# Substitutions in a minibinder against a cyanobacterial anti-sigma factor antagonist

The target was an anti-sigma factor antagonist from Cyanophyceae, possibly one domain of the protein.

Target sequence: MSTQILKIYQPATHLLSAADSDDLKGWVHASLQQGVHTLLLDLRNVLFMDSRGLALLLVAHKQAKKMGATLALCGVQEQVLMVLKLSNLHQLFPMYSSPEDYQTSVAS

Starting binder: MMSEAEEFEKRTRAGIVVAKGLLEDKGDAKASREAVRRYAKENGVSPEEERIMLELLDELLRELEEVD

Computed backbone of the complex, before any changes:
Amino acid sequence: MSTQILKIYQPATHLLSAADSDDLKGWVHASLQQGVHTLLLDLRNVLFMDSRGLALLLVAHKQAKKMGATLALCGVQEQVLMVLKLSNLHQLFPMYSSPEDYQTSVAS
Amino acid sequence: MMSEAEEFEKRTRAGIVVAKGLLEDKGDAKASREAVRRYAKENGVSPEEERIMLELLDELLRELEEVD
Repeated sequence: MSTQILKIYQPATHLLSAADSDDLKGWVHASLQQGVHTLLLDLRNVLFMDSRGLALLLVAHKQAKKMGATLALCGVQEQVLMVLKLSNLHQLFPMYSSPEDYQTSVAS
Repeated sequence: MMSEAEEFEKRTRAGIVVAKGLLEDKGDAKASREAVRRYAKENGVSPEEERIMLELLDELLRELEEVD
């Protein structure tokens, strides 16, 4: 039986910005200390992202990559997706529609 | 006088420009700063907006370097 360690975090905020930095960074750090292979960020409540939210995602991506883990996204909504695509950062993050979609895709 | 919505859009655009340039230049600080300056010149970006972009770039570079 092969088990991939997964940690899921769902920010409650509608705006991903500097105010979310401590919570997200804390979650990333704690998850990486547990040796996870995938960090899944569920953005279903996030309607908007500003420049600091974008920076936070990039920093979290580098943290995960340094530890051999992957930061994936799901539930990405219209404005957030637009910002990621315009910055070409969408290429750094595997994207899924939901946590269930992620788990189905990796089971095969 | 800029509205709150216009200010949000300006800062978000700054983030997009900075992140895209940083990714394209593979994190090279000098090249990334030159890309921001080139973008500002080519697109008529005000000196103040250019300064915001460069400040954001410098902050992001520092945070990326601090990753352990």

Every structure here was computed, and every gain, loss or unchanged result is a prediction rather than a measurement.

## Helices 1 and 3 of the binder

Trial 1 made E24Q+E59W+L64M+D68E in the starting design, the first baseline. The binder's E59 had formed a salt bridge with the target's R52, and L64 had rested against the target's L58, V59 and K62. E24 and D68 had only grazed the target's N88 and K66, respectively. The variant scored far below the baseline and was dropped. It could not be placed reliably on the target, so there were no contacts to interpret. Trading a salt bridge for a bulky tryptophan was one possible cause.

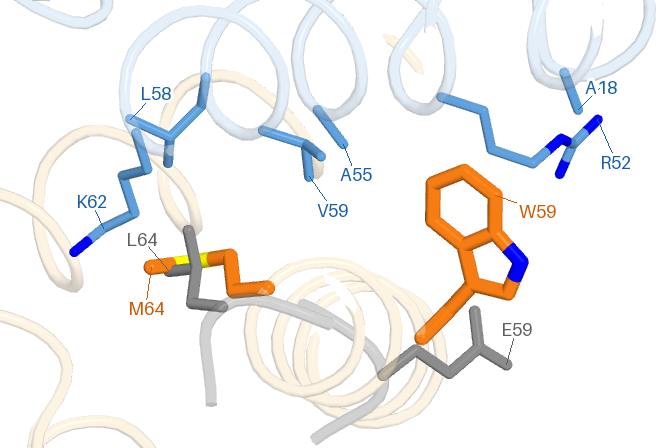
L64M and E59W near the target's R52, L58, V59 and K62, with old side chains in gray, new ones in orange and target residues in blue. Only one of the repeated predictions is pictured each time, with dashes for its possible hydrogen bonds; the text counts only contacts that most of the models share.

Trial 2 was A19I+D58E. In helix 1, A19 had faced the target's L54 and L89, while D58 in helix 3 had no lasting partner. This pair scored above the baseline and replaced it. I19 lay against the target's L54 and S87, and E58 remained out of contact. The larger hydrocarbon probably filled the space beside L54 better, although it was not tested alone.

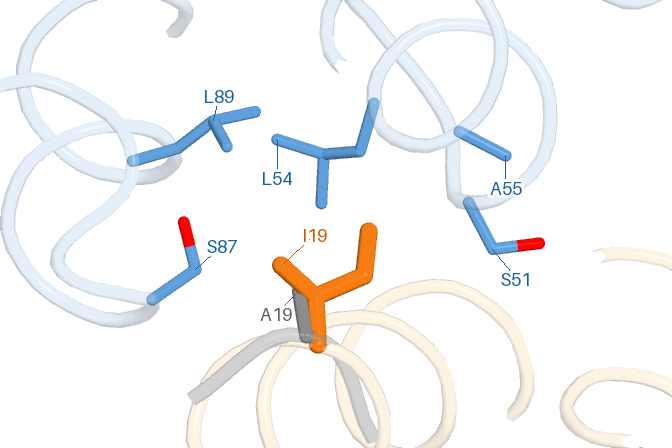
A19I among the target's L54, A55, S87 and L89.

Trial 3 combined R11S+T12H+I16L+V67T. R11 and T12 had lightly brushed the area around the target's S51. I16 had covered the target's V83, L86 and S87, and V67 had met its K62, Q63 and K66. The result fell far below the baseline, which stayed. S11 lost contact, H12 leaned on the target's D50 and S51, L16 kept only S87, and T67 kept only Q63. The binder's F8 shifted toward the target's V83 and L86, suggesting that helix 1 had settled into a poorer fit.

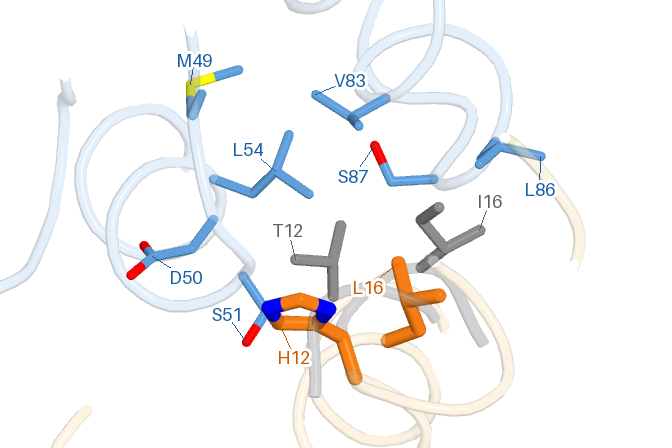
I16L and T12H with the target's D50, S51, V83, L86 and S87.

Trial 4 tested R11D alone, replacing an arginine that had just reached the target's S51. It scored above the baseline and was carried forward. D11 hydrogen-bonded to both the side chain and backbone of S51, and the binder's F8 moved from the target's L15 onto F48 and M49. S51 sits at the start of a target helix, where exposed backbone NH groups welcome an acceptor such as aspartate. That capping interaction apparently outweighed the like charge of the target's nearby D50.

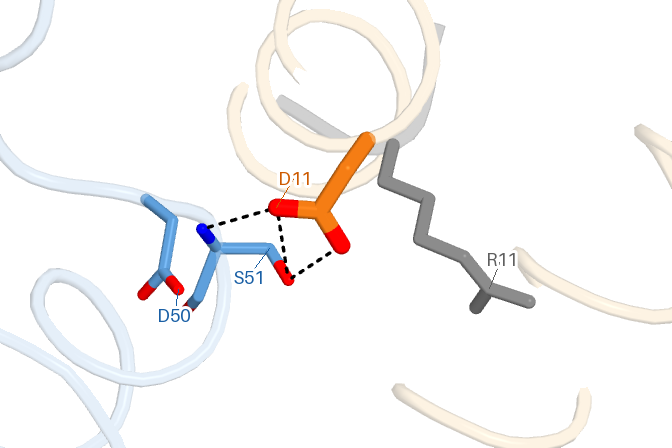
R11D beside the target's D50 and S51.

## The surface around the target's L58 and its edges

Trial 5 introduced L23V+L64Q. L23 had lain against the target's N88 and L89, and L64 against its L58, V59 and K62. Scoring far below the baseline, the pair was discarded. V23 hardly reached the target, and Q64 offered only a hydrogen bond to K62. Shortening one leucine and making the other polar likely left hydrophobic target surface uncovered at both sites.

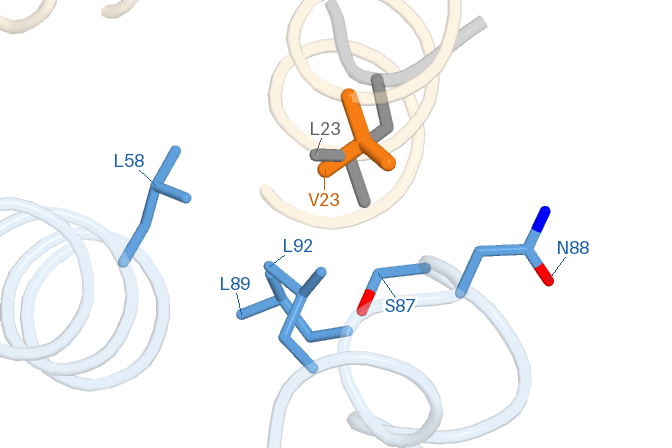
L23V near the target's S87, N88 and L89.

Trial 6 was L22V+L56A+E59S+D68E. L22 had skimmed the target's L58. L56 had rested on the target's R52, E59 had paired with that arginine's charge, and D68 had paired with the target's K62. The variant scored below the baseline and was not kept. V22 still skimmed L58, but A56 and S59 largely let go of R52, and E68 traded the salt bridge for a backbone hydrogen bond to the target's K66. Losing both supports for R52 together may have been the cost.

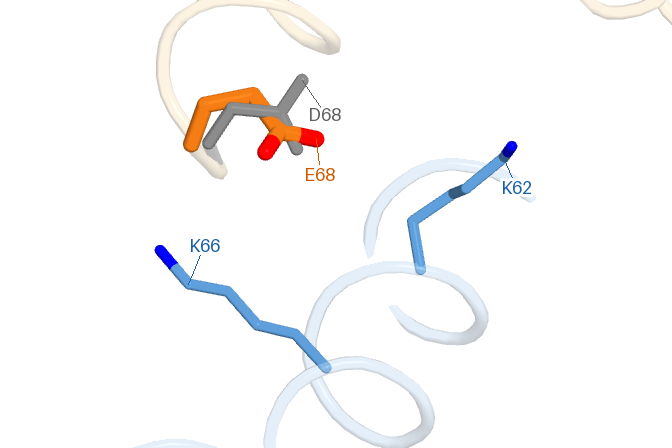
D68E near the target's K62 and K66.

Trial 7 made D11E+T12V+L56A+D68A. The old residues had engaged the target's S51, V83, R52 and K62, respectively. This set also came in below the baseline and was dropped. E11 preserved the hydrogen bonds to S51, and V12 stayed on V83. A56 lost R52, while A68 had a backbone hydrogen bond to the target's K66 in place of the salt bridge. L56A was shared with the previous trial, making it a suspect, though an unproven one.

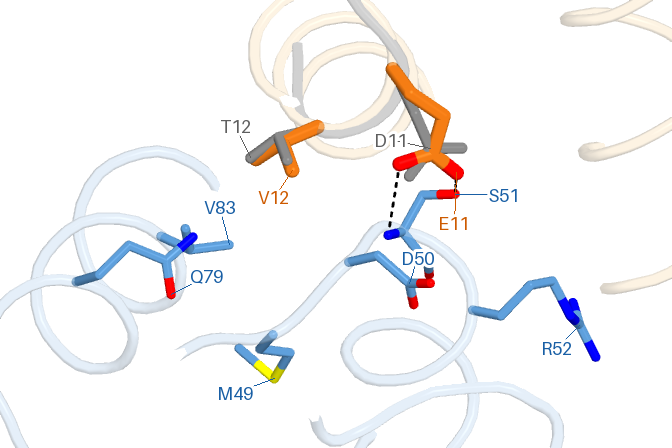
D11E and T12V with the target's D50, S51, R52 and V83.

Trial 8 reversed a charge with E66K, at a helix 3 position with no regular target contact. It scored about level with the baseline, which was retained. The lysine found no partner either, which probably explained the indifference.

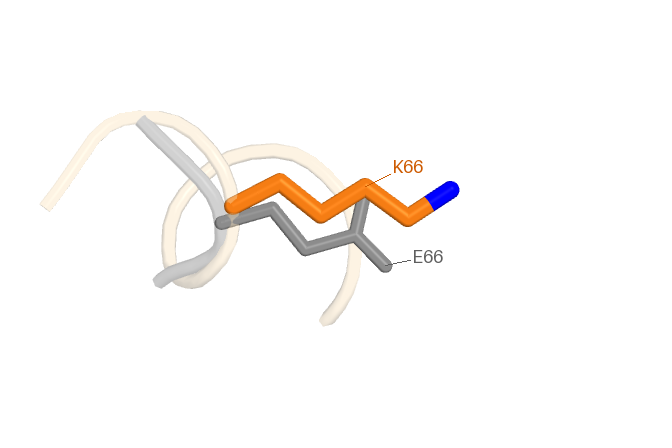
E66K, with no target residue close enough to be drawn.

Trial 9 tried L22I, where the leucine had only grazed the target's L58. The score was essentially unchanged, and L22 stayed. Isoleucine made the same glancing contact, so moving the branch point seemed to matter little.

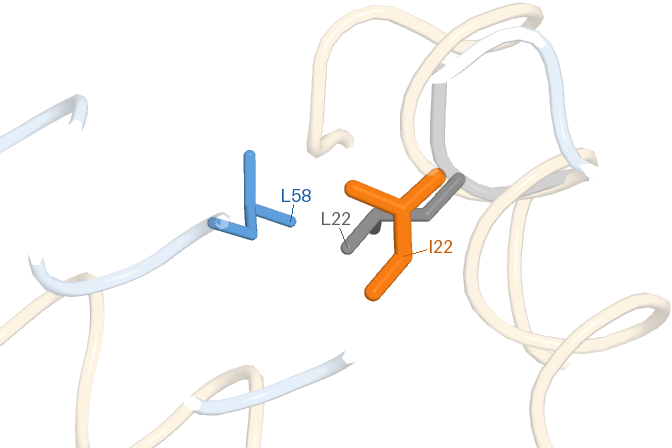
L22I next to the target's L58.

Trial 10 combined K20R+L60Q+E63V+D68E. K20 had touched the target's S87, and L60 its A55 and L58. E63 and D68 had formed salt bridges with the target's K25 and K62. The combination scored below the baseline and was set aside. R20 added a hydrogen bond to the backbone of the target's L86, Q60 kept only A55, and V63 met the target's V59. Both salt bridges disappeared, and the new contacts apparently did not compensate.

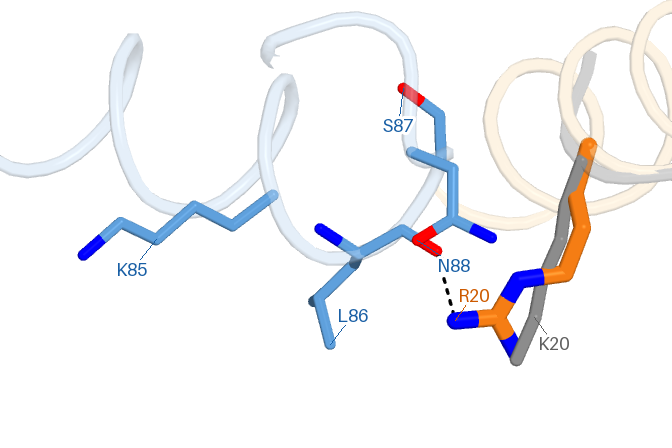
R20 replacing K20 (K20R) near the target's L86 and S87.

Trial 11 paired E59S+L64M, changing the salt bridge partner of the target's R52 and the leucine on its L58, V59 and K62. The variant scored on a par with the baseline and was not adopted. S59 hydrogen-bonded to R52, and M64 still covered L58 and K62. Each plausibly preserved enough of the old role, which also made L64M an unlikely sole cause of the result in trial 1.

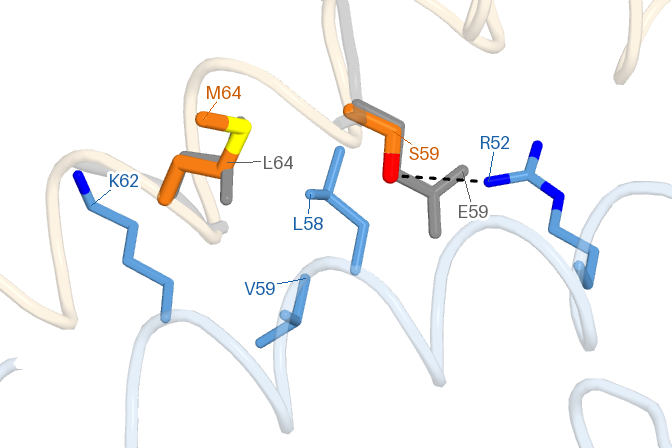
L64M and E59S with the target's R52, L58, V59 and K62.

Trial 12 was K20S+L23F, at positions that had contacted the target's S87 and its N88 and L89, respectively. It landed below the baseline, so neither substitution was kept. S20 still met S87, and F23 reached L89 and the target's L92 but left N88. The binder's I16 also lost S87. The ring may have shifted helix 1, though the shorter residue at 20 could equally have contributed.

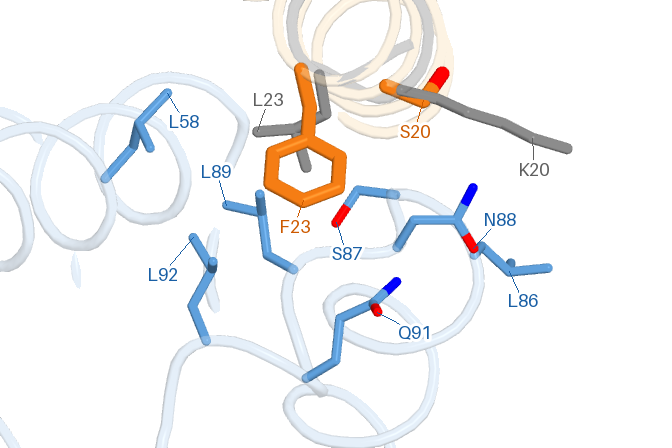
L23F and K20S near the target's S87, N88, L89 and L92.

Trial 13 made T12V+D25T+G27L+L60T. T12 had touched the target's V83, and L60 its A55 and L58. D25 and the loop residue G27 had made no consistent contact. This variant scored above the baseline and took its place. V12 stayed on V83, T25 remained uninvolved, and T60 kept A55. L27 now reached the target's L58, as did the binder's L22, and D11 gained a salt bridge with the target's R52. New hydrophobic cover for L58 was a plausible reason, but no single substitution could be credited.

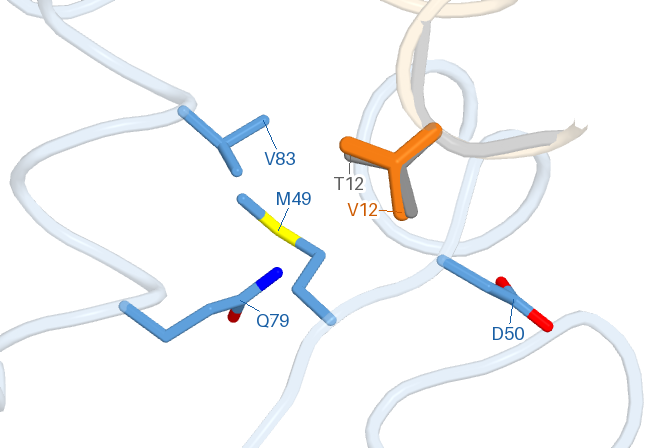
T12V beside the target's M49, D50, Q79 and V83.

## The binder's C terminus and the target's S51 and R52

Trial 14 isolated D68E. The terminal aspartate had formed a salt bridge with the target's K62 and a backbone hydrogen bond to its K66. The score hardly differed from the baseline, and D68 was retained. E68 kept only the hydrogen bond. The exposed salt bridge therefore seemed to be worth little, and its loss probably did not explain the earlier drops.

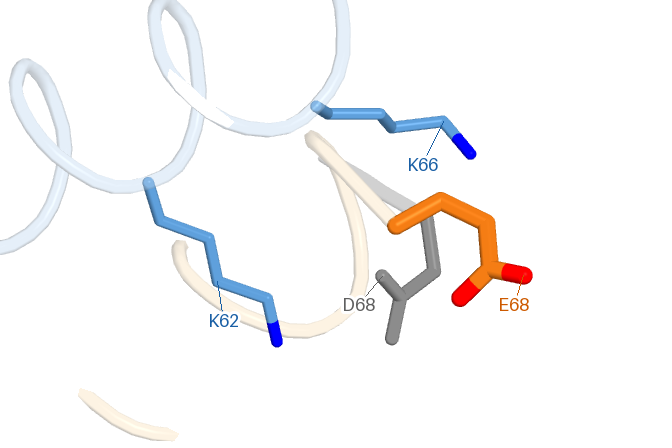
D68E with the target's K62 and K66.

Trial 15 tested L56T, replacing a leucine that had rested on the target's S51 and R52. It scored about even with the baseline, which stood. T56 made only faint contact, but R52 exchanged its salt bridge with the binder's D11 for one with E63 and a hydrogen bond to T60. The flexible arginine apparently made up the loss with other partners.

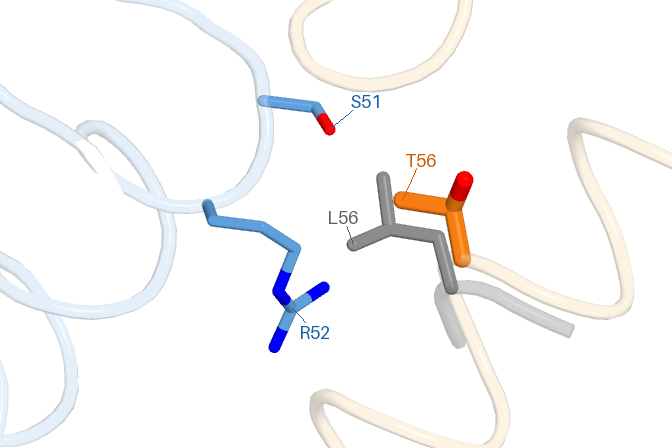
L56T near the target's S51 and R52.

Trial 16 combined D11E+L56Y+V67Y+D68K. D11 and L56 had both engaged the target's S51 and R52, V67 had lain along its K62, Q63 and K66, and D68 had bonded to those lysines. The score stayed close to the baseline, and nothing was carried forward. E11 kept the S51 hydrogen bonds, Y56 added one to that residue's backbone, and Y67 reached the target's V59. The salt bridges from positions 11 and 68 were lost, so gains and losses may have cancelled.

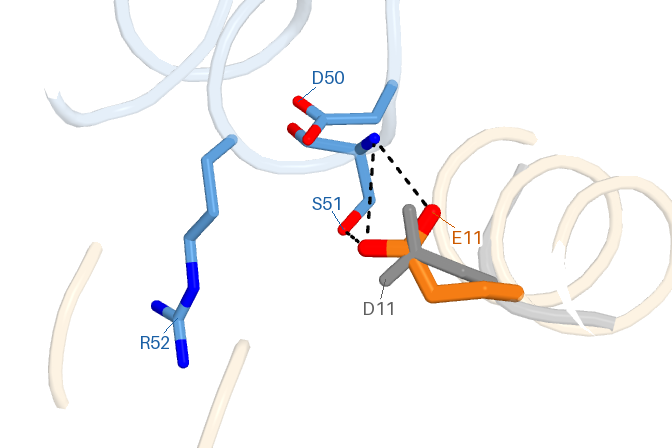
D11E beside the target's D50, S51 and R52.

## The target's V83 to L92 stretch and the opposing helix 3 contacts

Trial 17 was L23I, where leucine had met the target's N88 and L89. It scored much the same as the baseline and was not taken up. I23 kept both contacts and also reached the target's L92. An aliphatic side chain of leucine's size appeared sufficient here.

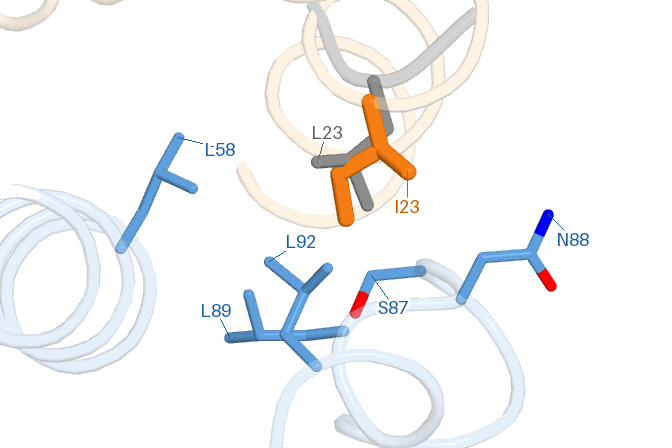
L23I near the target's N88, L89 and L92.

Trial 18 made D11N+I16V+E63D+L64R. D11 had bonded to the target's S51 and R52, and I16 had covered its V83, L86 and S87. E63 had engaged the target's K25 and V59, and L64 its L58, V59 and K62. The variant scored far below the baseline and was rejected. D63 kept its contacts, and N11 kept the hydrogen bonds but not the salt bridge. V16 lost V83, and R64 only brushed V59. A positive charge on a hydrophobic patch beside the target's K62 was a likely contributor.

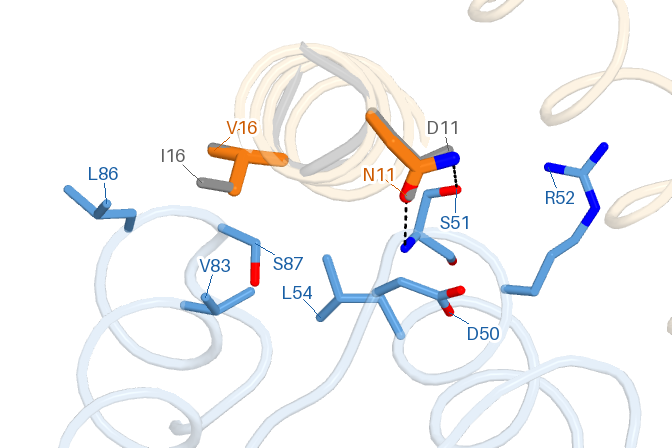
I16V and D11N with the target's S51, R52, V83, L86 and S87.

Trial 19 introduced I16M+I19H+L23W+L64D. I16, I19 and L23 had together covered the target's L54, A55, V83 and L86 through L89, while L64 had occupied the patch at its L58 and V59. The score dropped far below the baseline, which remained in place. No trustworthy binding arrangement emerged, so contacts could not explain the result. Changing the shape or polarity of so much hydrophobic surface was presumably too disruptive.

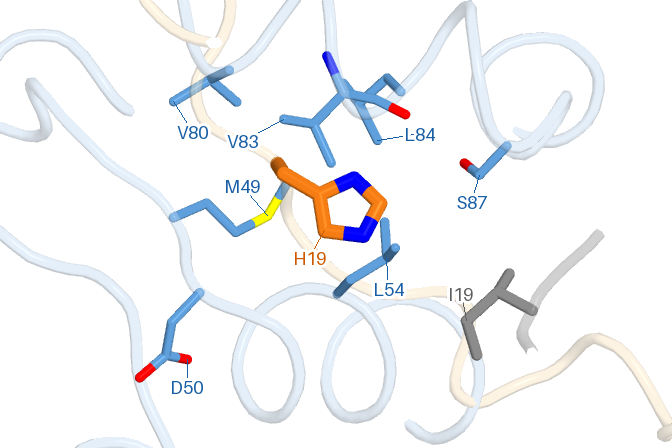
I19H, with the variant overlaid on the earlier design's pose, near the target's L54, V83 and S87.

## The whole interface

The best design came from trial 13 and carried R11D+T12V+A19I+D25T+G27L+D58E+L60T. It scored far above the start, with a confidently predicted interface.

Final binder: MMSEAEEFEKDVRAGIVVIKGLLETKLDAKASREAVRRYAKENGVSPEEERIMLELLEETLRELEEVD

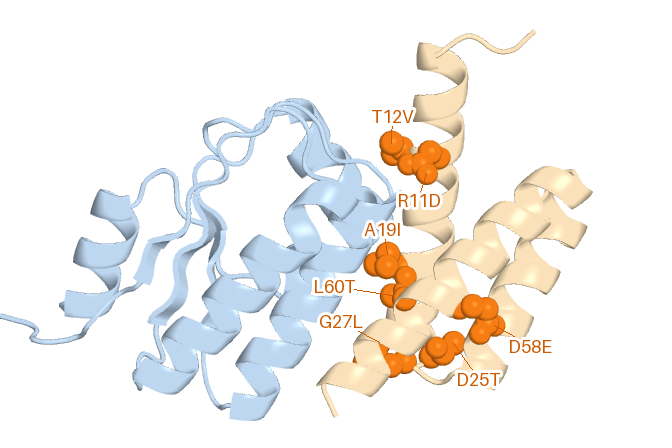
The final complex, with the target in pale blue, the binder in pale orange and side chains that differ from the start as orange spheres.

The predictions favored an aliphatic face on binder helix 1: I16 against the target's V83, L86 and S87, I19 against L54 and A55, and leucine or isoleucine at 23 against N88 and L89. Beside these, binder F8 covered the target's F48 and M49, and V12 met V83. The target's L58 was covered by binder L22, L27 and L64, with methionine tolerated at 64.

The clearest polar preference was an acidic residue at binder position 11, accepting hydrogen bonds from the target's S51. Aspartate was the only substitution to raise the score by itself, and glutamate made the same hydrogen bonds. Binder positions 56, 59, 66 and 68 were more forgiving.

The computed results argued against polar or charged residues at binder position 64, replacing I16, shrinking or greatly enlarging L23, and alanine at 56. All of those warnings came from combined substitutions, so they were less certain than the preference at position 11.